# Editing a minibinder against Protein ARV

The target is Protein ARV from Brassicaceae.

Target sequence: MSSIIFIDLILHKTKAYRHLLFNVFNQESVNIQVGDSKRWSVYDSEFYYQWSKEKQFHVGDSLLFENNNKVNDVFEISGDLEFLYCDPISPVAVHKTGHDLVKLTEPGIHYFISSEPGHCEAGLKLQVVVGPTANVPKLSPLERLTRWLDSFMFNHH

Starting binder sequence: NRMGEVIRQERRMARAMRQLLQVVAQLSEAEARGPESEESRRLNAEFARLQLVYEGAHARKMAALQ

Every structure and outcome here is a model's prediction, and none has been checked by experiment.

## Design 1

The starting binder, our first baseline, receives two edits in its second helix: glutamate 55 to alanine and histidine 58 to tryptophan. Glu55 hydrogen-bonds to target Trp148 and lies against it and Phe152, while binder His58 touches target Phe152 and His156.

The pair is expected to help and becomes the baseline. Ala55 keeps Phe152, and Trp58 adds target Leu81 to the histidine's partners. The binder also shifts, bringing its Glu31 to target Lys138 and its Glu36 to target Gln56 and His58. A larger ring and one less charge plausibly suit this hydrophobic patch, though neither edit can be credited alone.

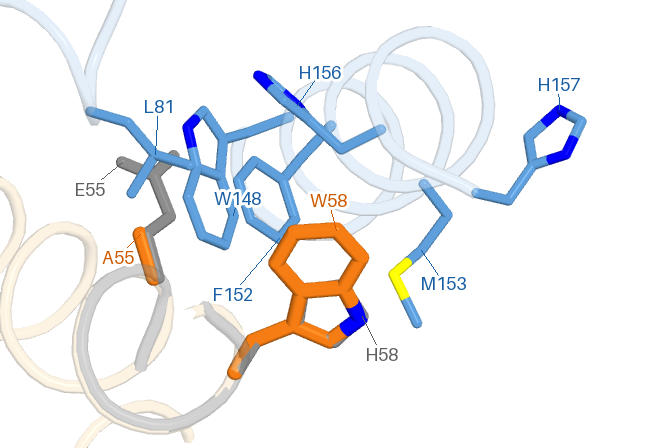
Histidine 58 to tryptophan and glutamate 55 to alanine near target Leu81, Trp148, Phe152 and His156, with the old binder overlaid on the new pose (old side chains gray, new orange, target residues blue). Each close-up shows one of several predicted models, with close polar atoms joined by dashes; the text counts only contacts that most of the models share.

## Design 2

The edits, both in the second helix, are arginine 41 to methionine and arginine 60 to glutamine. Arg41 rests on target Gln56, and Arg60 only grazes target Tyr85.

Little change is expected, so the baseline stays. Met41 keeps the Gln56 contact, and Gln60 hydrogen-bonds to Tyr85. A new hydrogen bond need not bring a net gain, perhaps because water could satisfy the same groups.

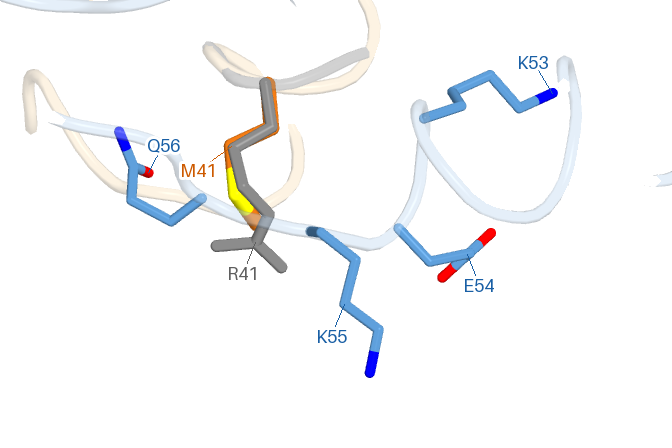
Arginine 41 to methionine beside target Lys53, Glu54, Lys55 and Gln56.

## Design 3

Arginine 60 to glutamine now accompanies asparagine 44 to glutamate. Arg60 skims target Tyr85, while Asn44, on the same helix, touches target Val129 and hydrogen-bonds to Arg144.

This combination is expected to help, and both edits are carried forward. Glu44 keeps Val129 and forms salt bridges with target Lys138 and Arg144, while Gln60 again bonds to Tyr85. An acid between two positive side chains is the likelier explanation, given design 2, but it is never tried alone.

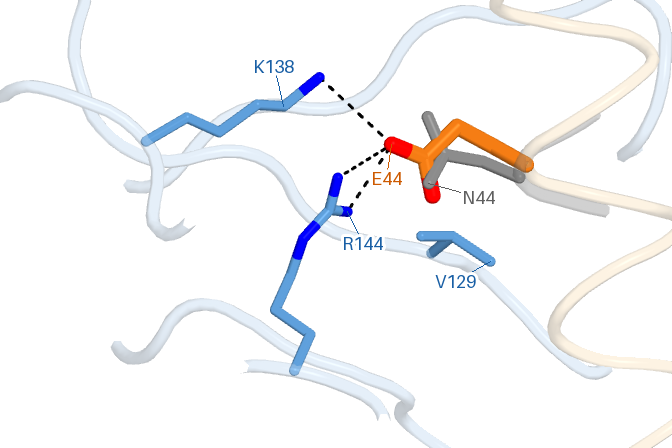
Asparagine 44 to glutamate among target Val129, Lys138 and Arg144.

## Design 4

In the loop between the binder's helices, the edit is glutamate 36 to glutamine. Glu36 contacts target Gln56 and His58, hydrogen-bonding to the histidine.

The edit is expected to hurt and is dropped. Gln36 still bonds to His58 and makes a backbone hydrogen bond with Gln56, but no longer nestles against either. Since the two side chains are similar in size, the lost charge may matter.

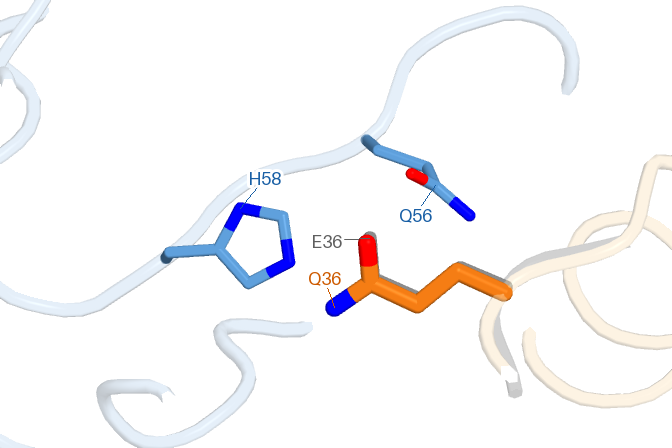
Glutamate 36 to glutamine beside target Gln56 and His58.

## Design 5

Next comes alanine 45 to methionine, in the second helix. Ala45 touches only target Lys53.

The longer side chain is expected to help, giving a new baseline. Met45 reaches target Tyr49 and Ser52 as well as Lys53, probably covering surface that alanine leaves open.

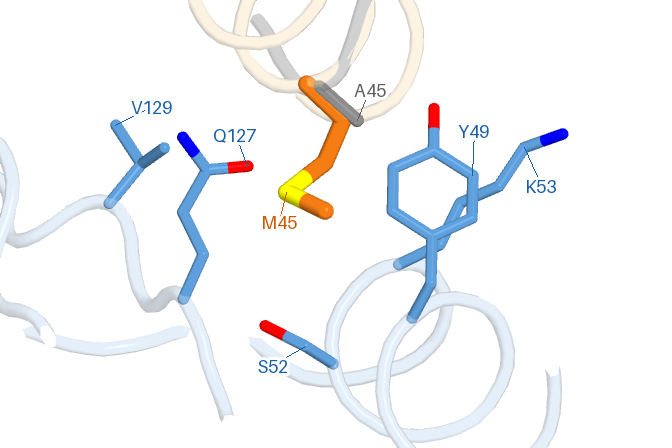
Alanine 45 to methionine near target Tyr49, Ser52 and Lys53.

## Design 6

The first helix receives leucine 27 to phenylalanine. Leu27 sits against target Pro141.

This is expected to hurt badly, and leucine stays. Phe27 still meets Pro141, but binder Glu31 loses both that proline and its salt bridge to target Arg144. The rigid ring may push a useful neighbor out of place.

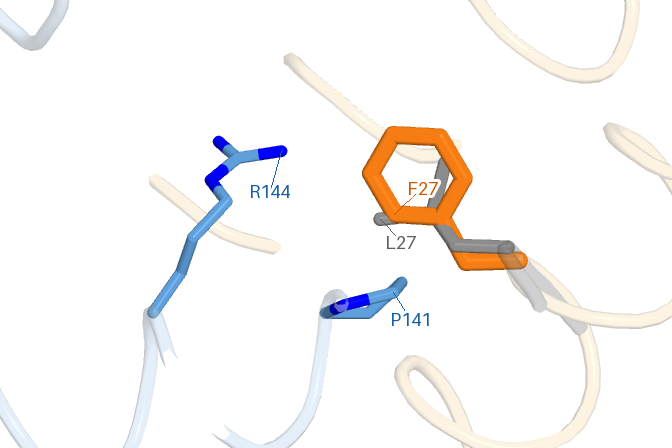
Leucine 27 to phenylalanine beside target Pro141 and Arg144.

## Design 7

Two second-helix edits come together: leucine 52 to glutamine and tyrosine 54 to phenylalanine. Leu52 contacts target Asp80, Phe83 and Tyr111, while Tyr54 lies against target Trp148, Leu149 and Met153.

Together they are expected to hurt greatly, and neither is kept. Gln52 finds no lasting partner, and Phe54 keeps Trp148 but trades the other two for Phe152. Binder Trp58 and Ala59 also lose target Leu81. A polar amide probably suits the aromatic patch poorly, though the missing hydroxyl could contribute.

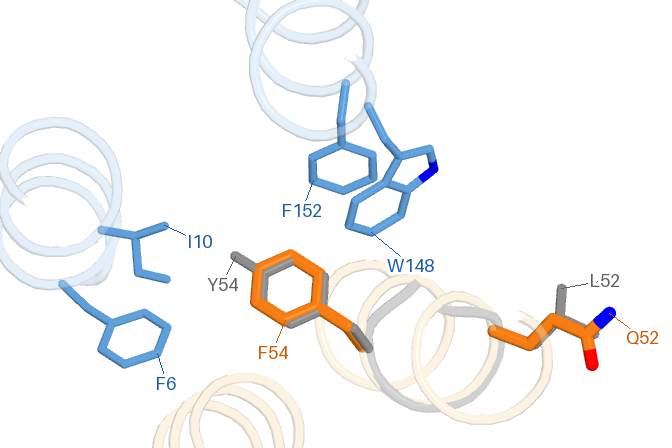
Tyrosine 54 to phenylalanine and leucine 52 to glutamine, with the old binder overlaid on the new pose and target Phe6, Ile10, Trp148 and Phe152 drawn.

## Design 8

Serine 28 to aspartate, in the first helix, is paired with glutamate 36 to asparagine. Ser28 just brushes target Pro141, and Glu36 touches and hydrogen-bonds to target His58.

The pair is expected to hurt, so the baseline stands. Asp28 settles against Pro141, but binder Glu31 loses target Pro141 and Arg144. Asn36 gives up His58 for a backbone hydrogen bond with target Gln56. Removing the loop's acid could again be responsible, although the two edits cannot be separated.

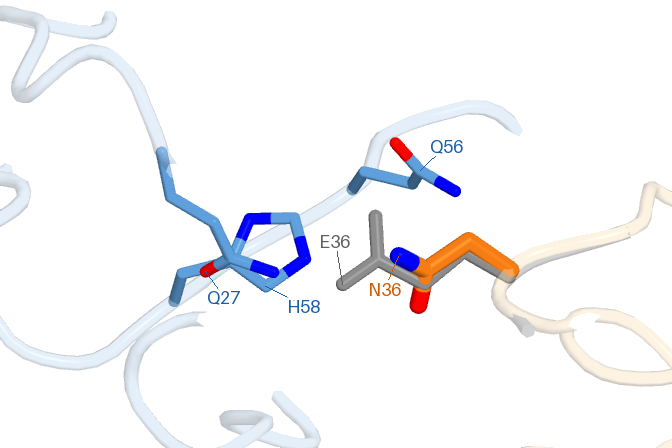
Glutamate 36 to asparagine near target Gln27, Gln56 and His58.

## Design 9

The edit is tryptophan 58 to threonine. Binder Trp58 spans target Leu81, Phe152 and His156.

Threonine is expected to hurt substantially and is discarded. It retains only Phe152, and neighboring Ala59 loses target Tyr85. A small side chain apparently cannot bridge the two target helices here as the broad ring does.

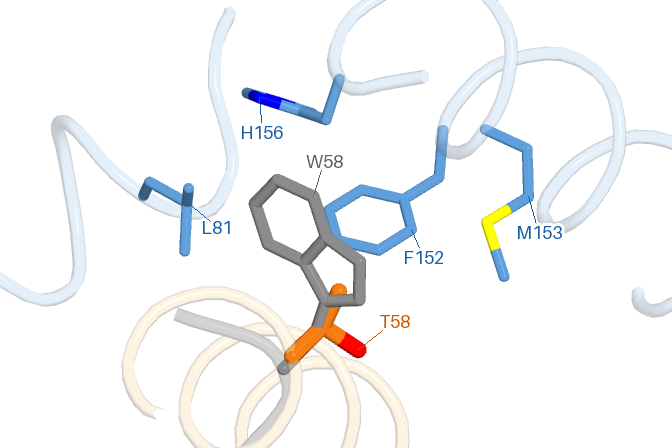
Tryptophan 58 to threonine among target Leu81, Phe152, Met153 and His156.

## Design 10

This design tries leucine 52 to phenylalanine alone. Binder Leu52 lies against target Asp80, Phe83 and Tyr111.

The swap is expected to hurt severely, and the baseline is retained. Phe52 makes no persistent target contact, and the distant binder Glu31 loses both salt bridges. Taken with design 7, this suggests that the site needs leucine's size and shape, and that hydrophobicity alone is insufficient.

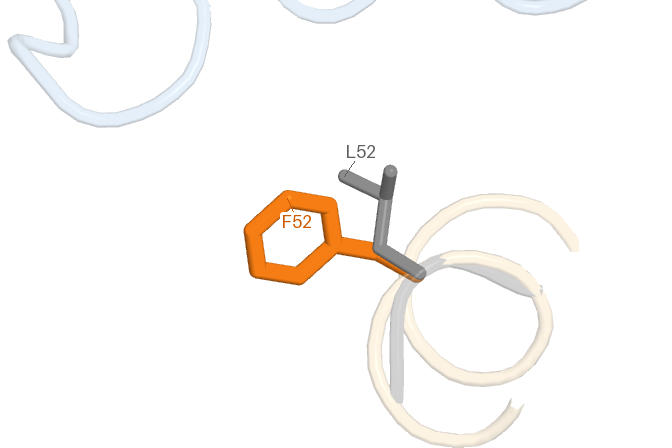
Leucine 52 to phenylalanine, with the old binder overlaid on the new pose and no target residue near enough to draw.

## Design 11

Late in the first helix, the edit is glutamate 31 to tryptophan. Glu31 forms salt bridges with target Lys138 and Arg144 and touches Pro141.

Tryptophan is expected to hurt a great deal and is not kept. It lies along target Lys138, Leu139, Ser140 and Pro141, but cannot form salt bridges. Broader contact seems a poor substitute for matched charge.

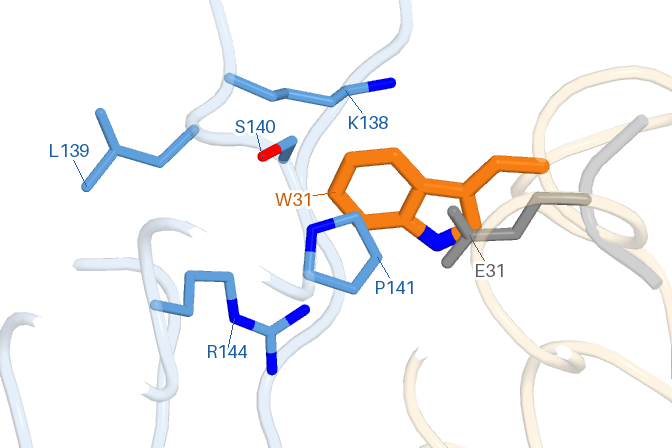
Glutamate 31 to tryptophan beside target Lys138, Leu139, Ser140, Pro141 and Arg144.

## Design 12

Glutamate 36 to glutamine returns, now on a baseline containing Met45. Here Glu36 leans on target His58 and hydrogen-bonds to it.

This time the edit is expected to hurt badly, and glutamate remains. Gln36 keeps the hydrogen bond without the snug fit, and binder Glu31 slips off target Pro141. Charge may again matter, but the contacts do not explain the larger penalty.

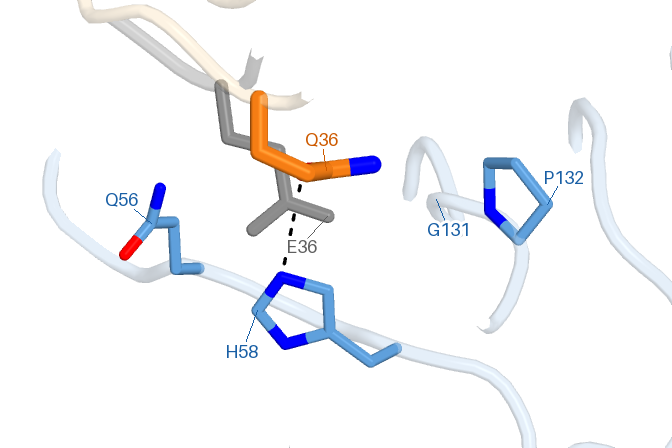
Glutamate 36 to glutamine near target Gln56, His58, Gly131 and Pro132.

## Design 13

The second helix receives phenylalanine 47 to methionine. Phe47 presses against target Arg144 and Leu145.

The edit is expected to help greatly and enters the baseline. Met47 itself only grazes target Pro141 and Arg144. Elsewhere, binder Pro35 gains a backbone hydrogen bond with target Lys138 and binder Arg49 meets target Tyr49, while binder Ala48 loses target Ile109. A slimmer, flexible side chain may let the binder settle better, though its own contacts do not account for the gain.

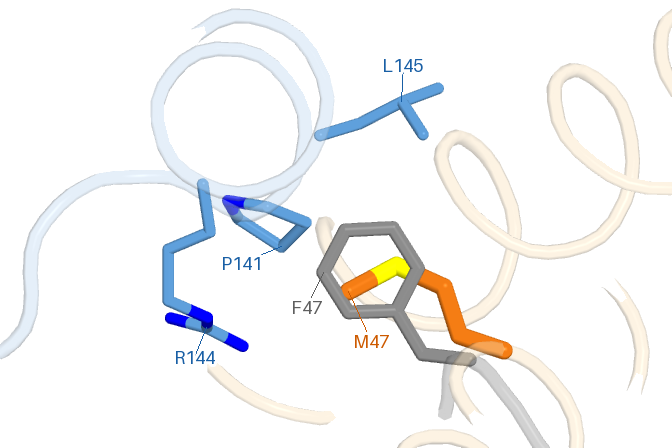
Phenylalanine 47 to methionine near target Pro141, Arg144 and Leu145.

## Design 14

The edits are glutamate 31 to arginine and arginine 49 to histidine. Glu31 pairs with target Lys138 and Arg144 and touches Pro141, while binder Arg49 rests on target Tyr49.

They are expected to hurt heavily, and both are dropped. Arg31 hydrogen-bonds to the backbone of target Leu139 but puts a positive charge near Arg144, and His49 hardly reaches Tyr49. Binder Glu44 also loses its bridge to Lys138. Charge reversal is a likely cause, consistent with design 11, though His49 may share the blame.

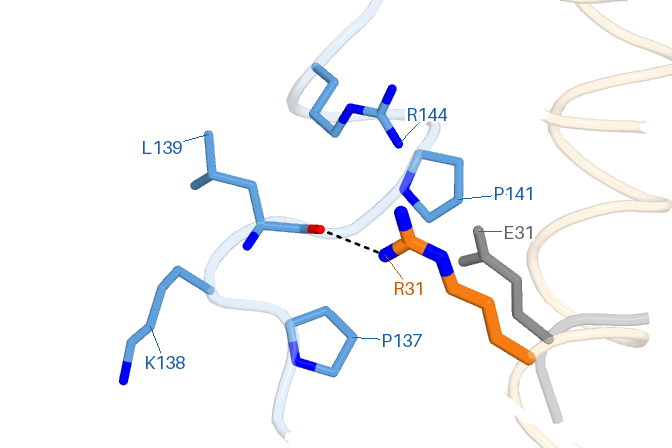
Glutamate 31 to arginine near target Lys138, Leu139, Pro141 and Arg144.

## Design 15

The first helix receives arginine 15 to serine and serine 28 to threonine. Arg15 has no stable target partner, and Ser28 skims target Pro141.

No real difference is expected, and the baseline stays. Ser15 likewise finds no partner, and Thr28 still only skims the proline. Both positions are probably too peripheral for these edits to matter.

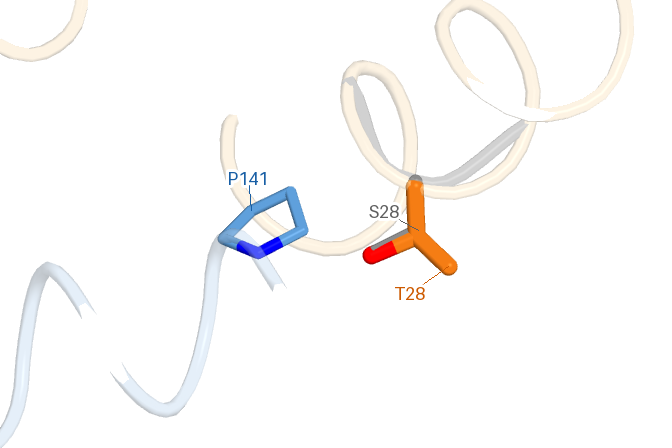
Arginine 15 to serine is not the focus of this close-up, which shows serine 28 to threonine beside target Pro141.

## Design 16

Serine 28 to threonine is now tried alone, at the binder's glancing contact with target Pro141.

It is expected to make little difference and is not adopted. The extra methyl group adds no firm contact, and binder Arg49 loses target Tyr49, as it also does in design 15, without evident cost.

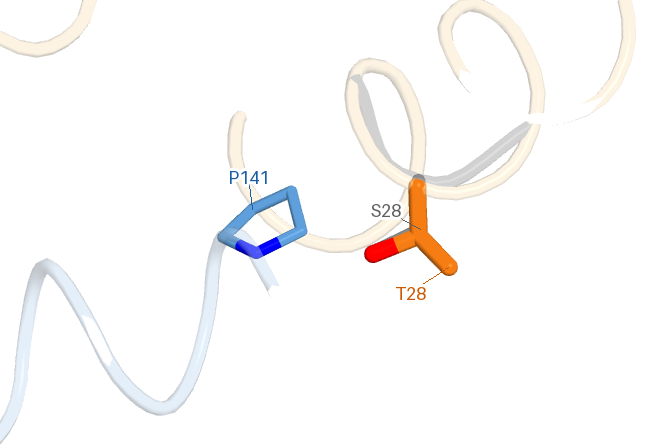
Serine 28 to threonine next to target Pro141.

## The resulting binder

The best design overall is design 13, which carries Glu44, Met45, Met47, Ala55, Trp58 and Gln60. It is expected to be far better than the start, and its interface is predicted with confidence.

Final binder sequence: NRMGEVIRQERRMARAMRQLLQVVAQLSEAEARGPESEESRRLEMEMARLQLVYAGAWAQKMAALQ

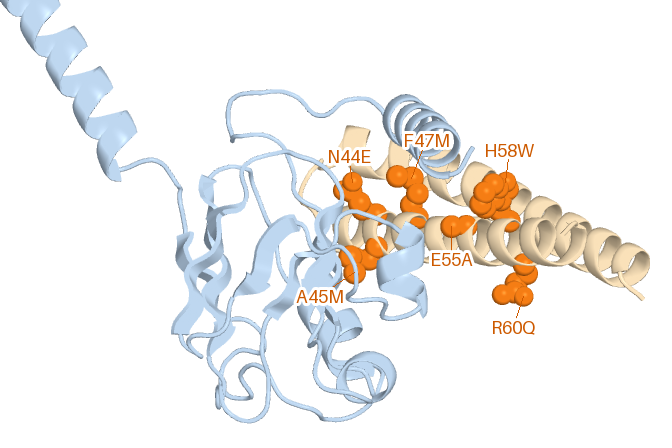
The whole final complex, with the target pale blue, the binder pale orange and side chains that differ from the start as orange spheres.

## What this target wants from a binder

The predictions favor acids at binder positions 31 and 44, facing target Lys138 and Arg144, and glutamate at loop position 36, against target His58.

They also favor nonpolar side chains of the appropriate size. A large aromatic at binder position 58 spans target Leu81, Phe152 and His156, supported by Ala55 and Tyr54 around target Trp148. Leucine suits position 52, against target Phe83, and position 27, which joins binder Leu20 and Val24 along target Pro141 to Leu145. Methionine is favored at 45, where it extends the contact, and at 47, where it may relieve crowding.

The predictions argue against replacing the acids at 31 and 36, shrinking Trp58, putting phenylalanine at 27, 47 or 52, and probably making 52 polar. Added contact is no guarantee of improvement, so judge each edit by what happens across the whole interface.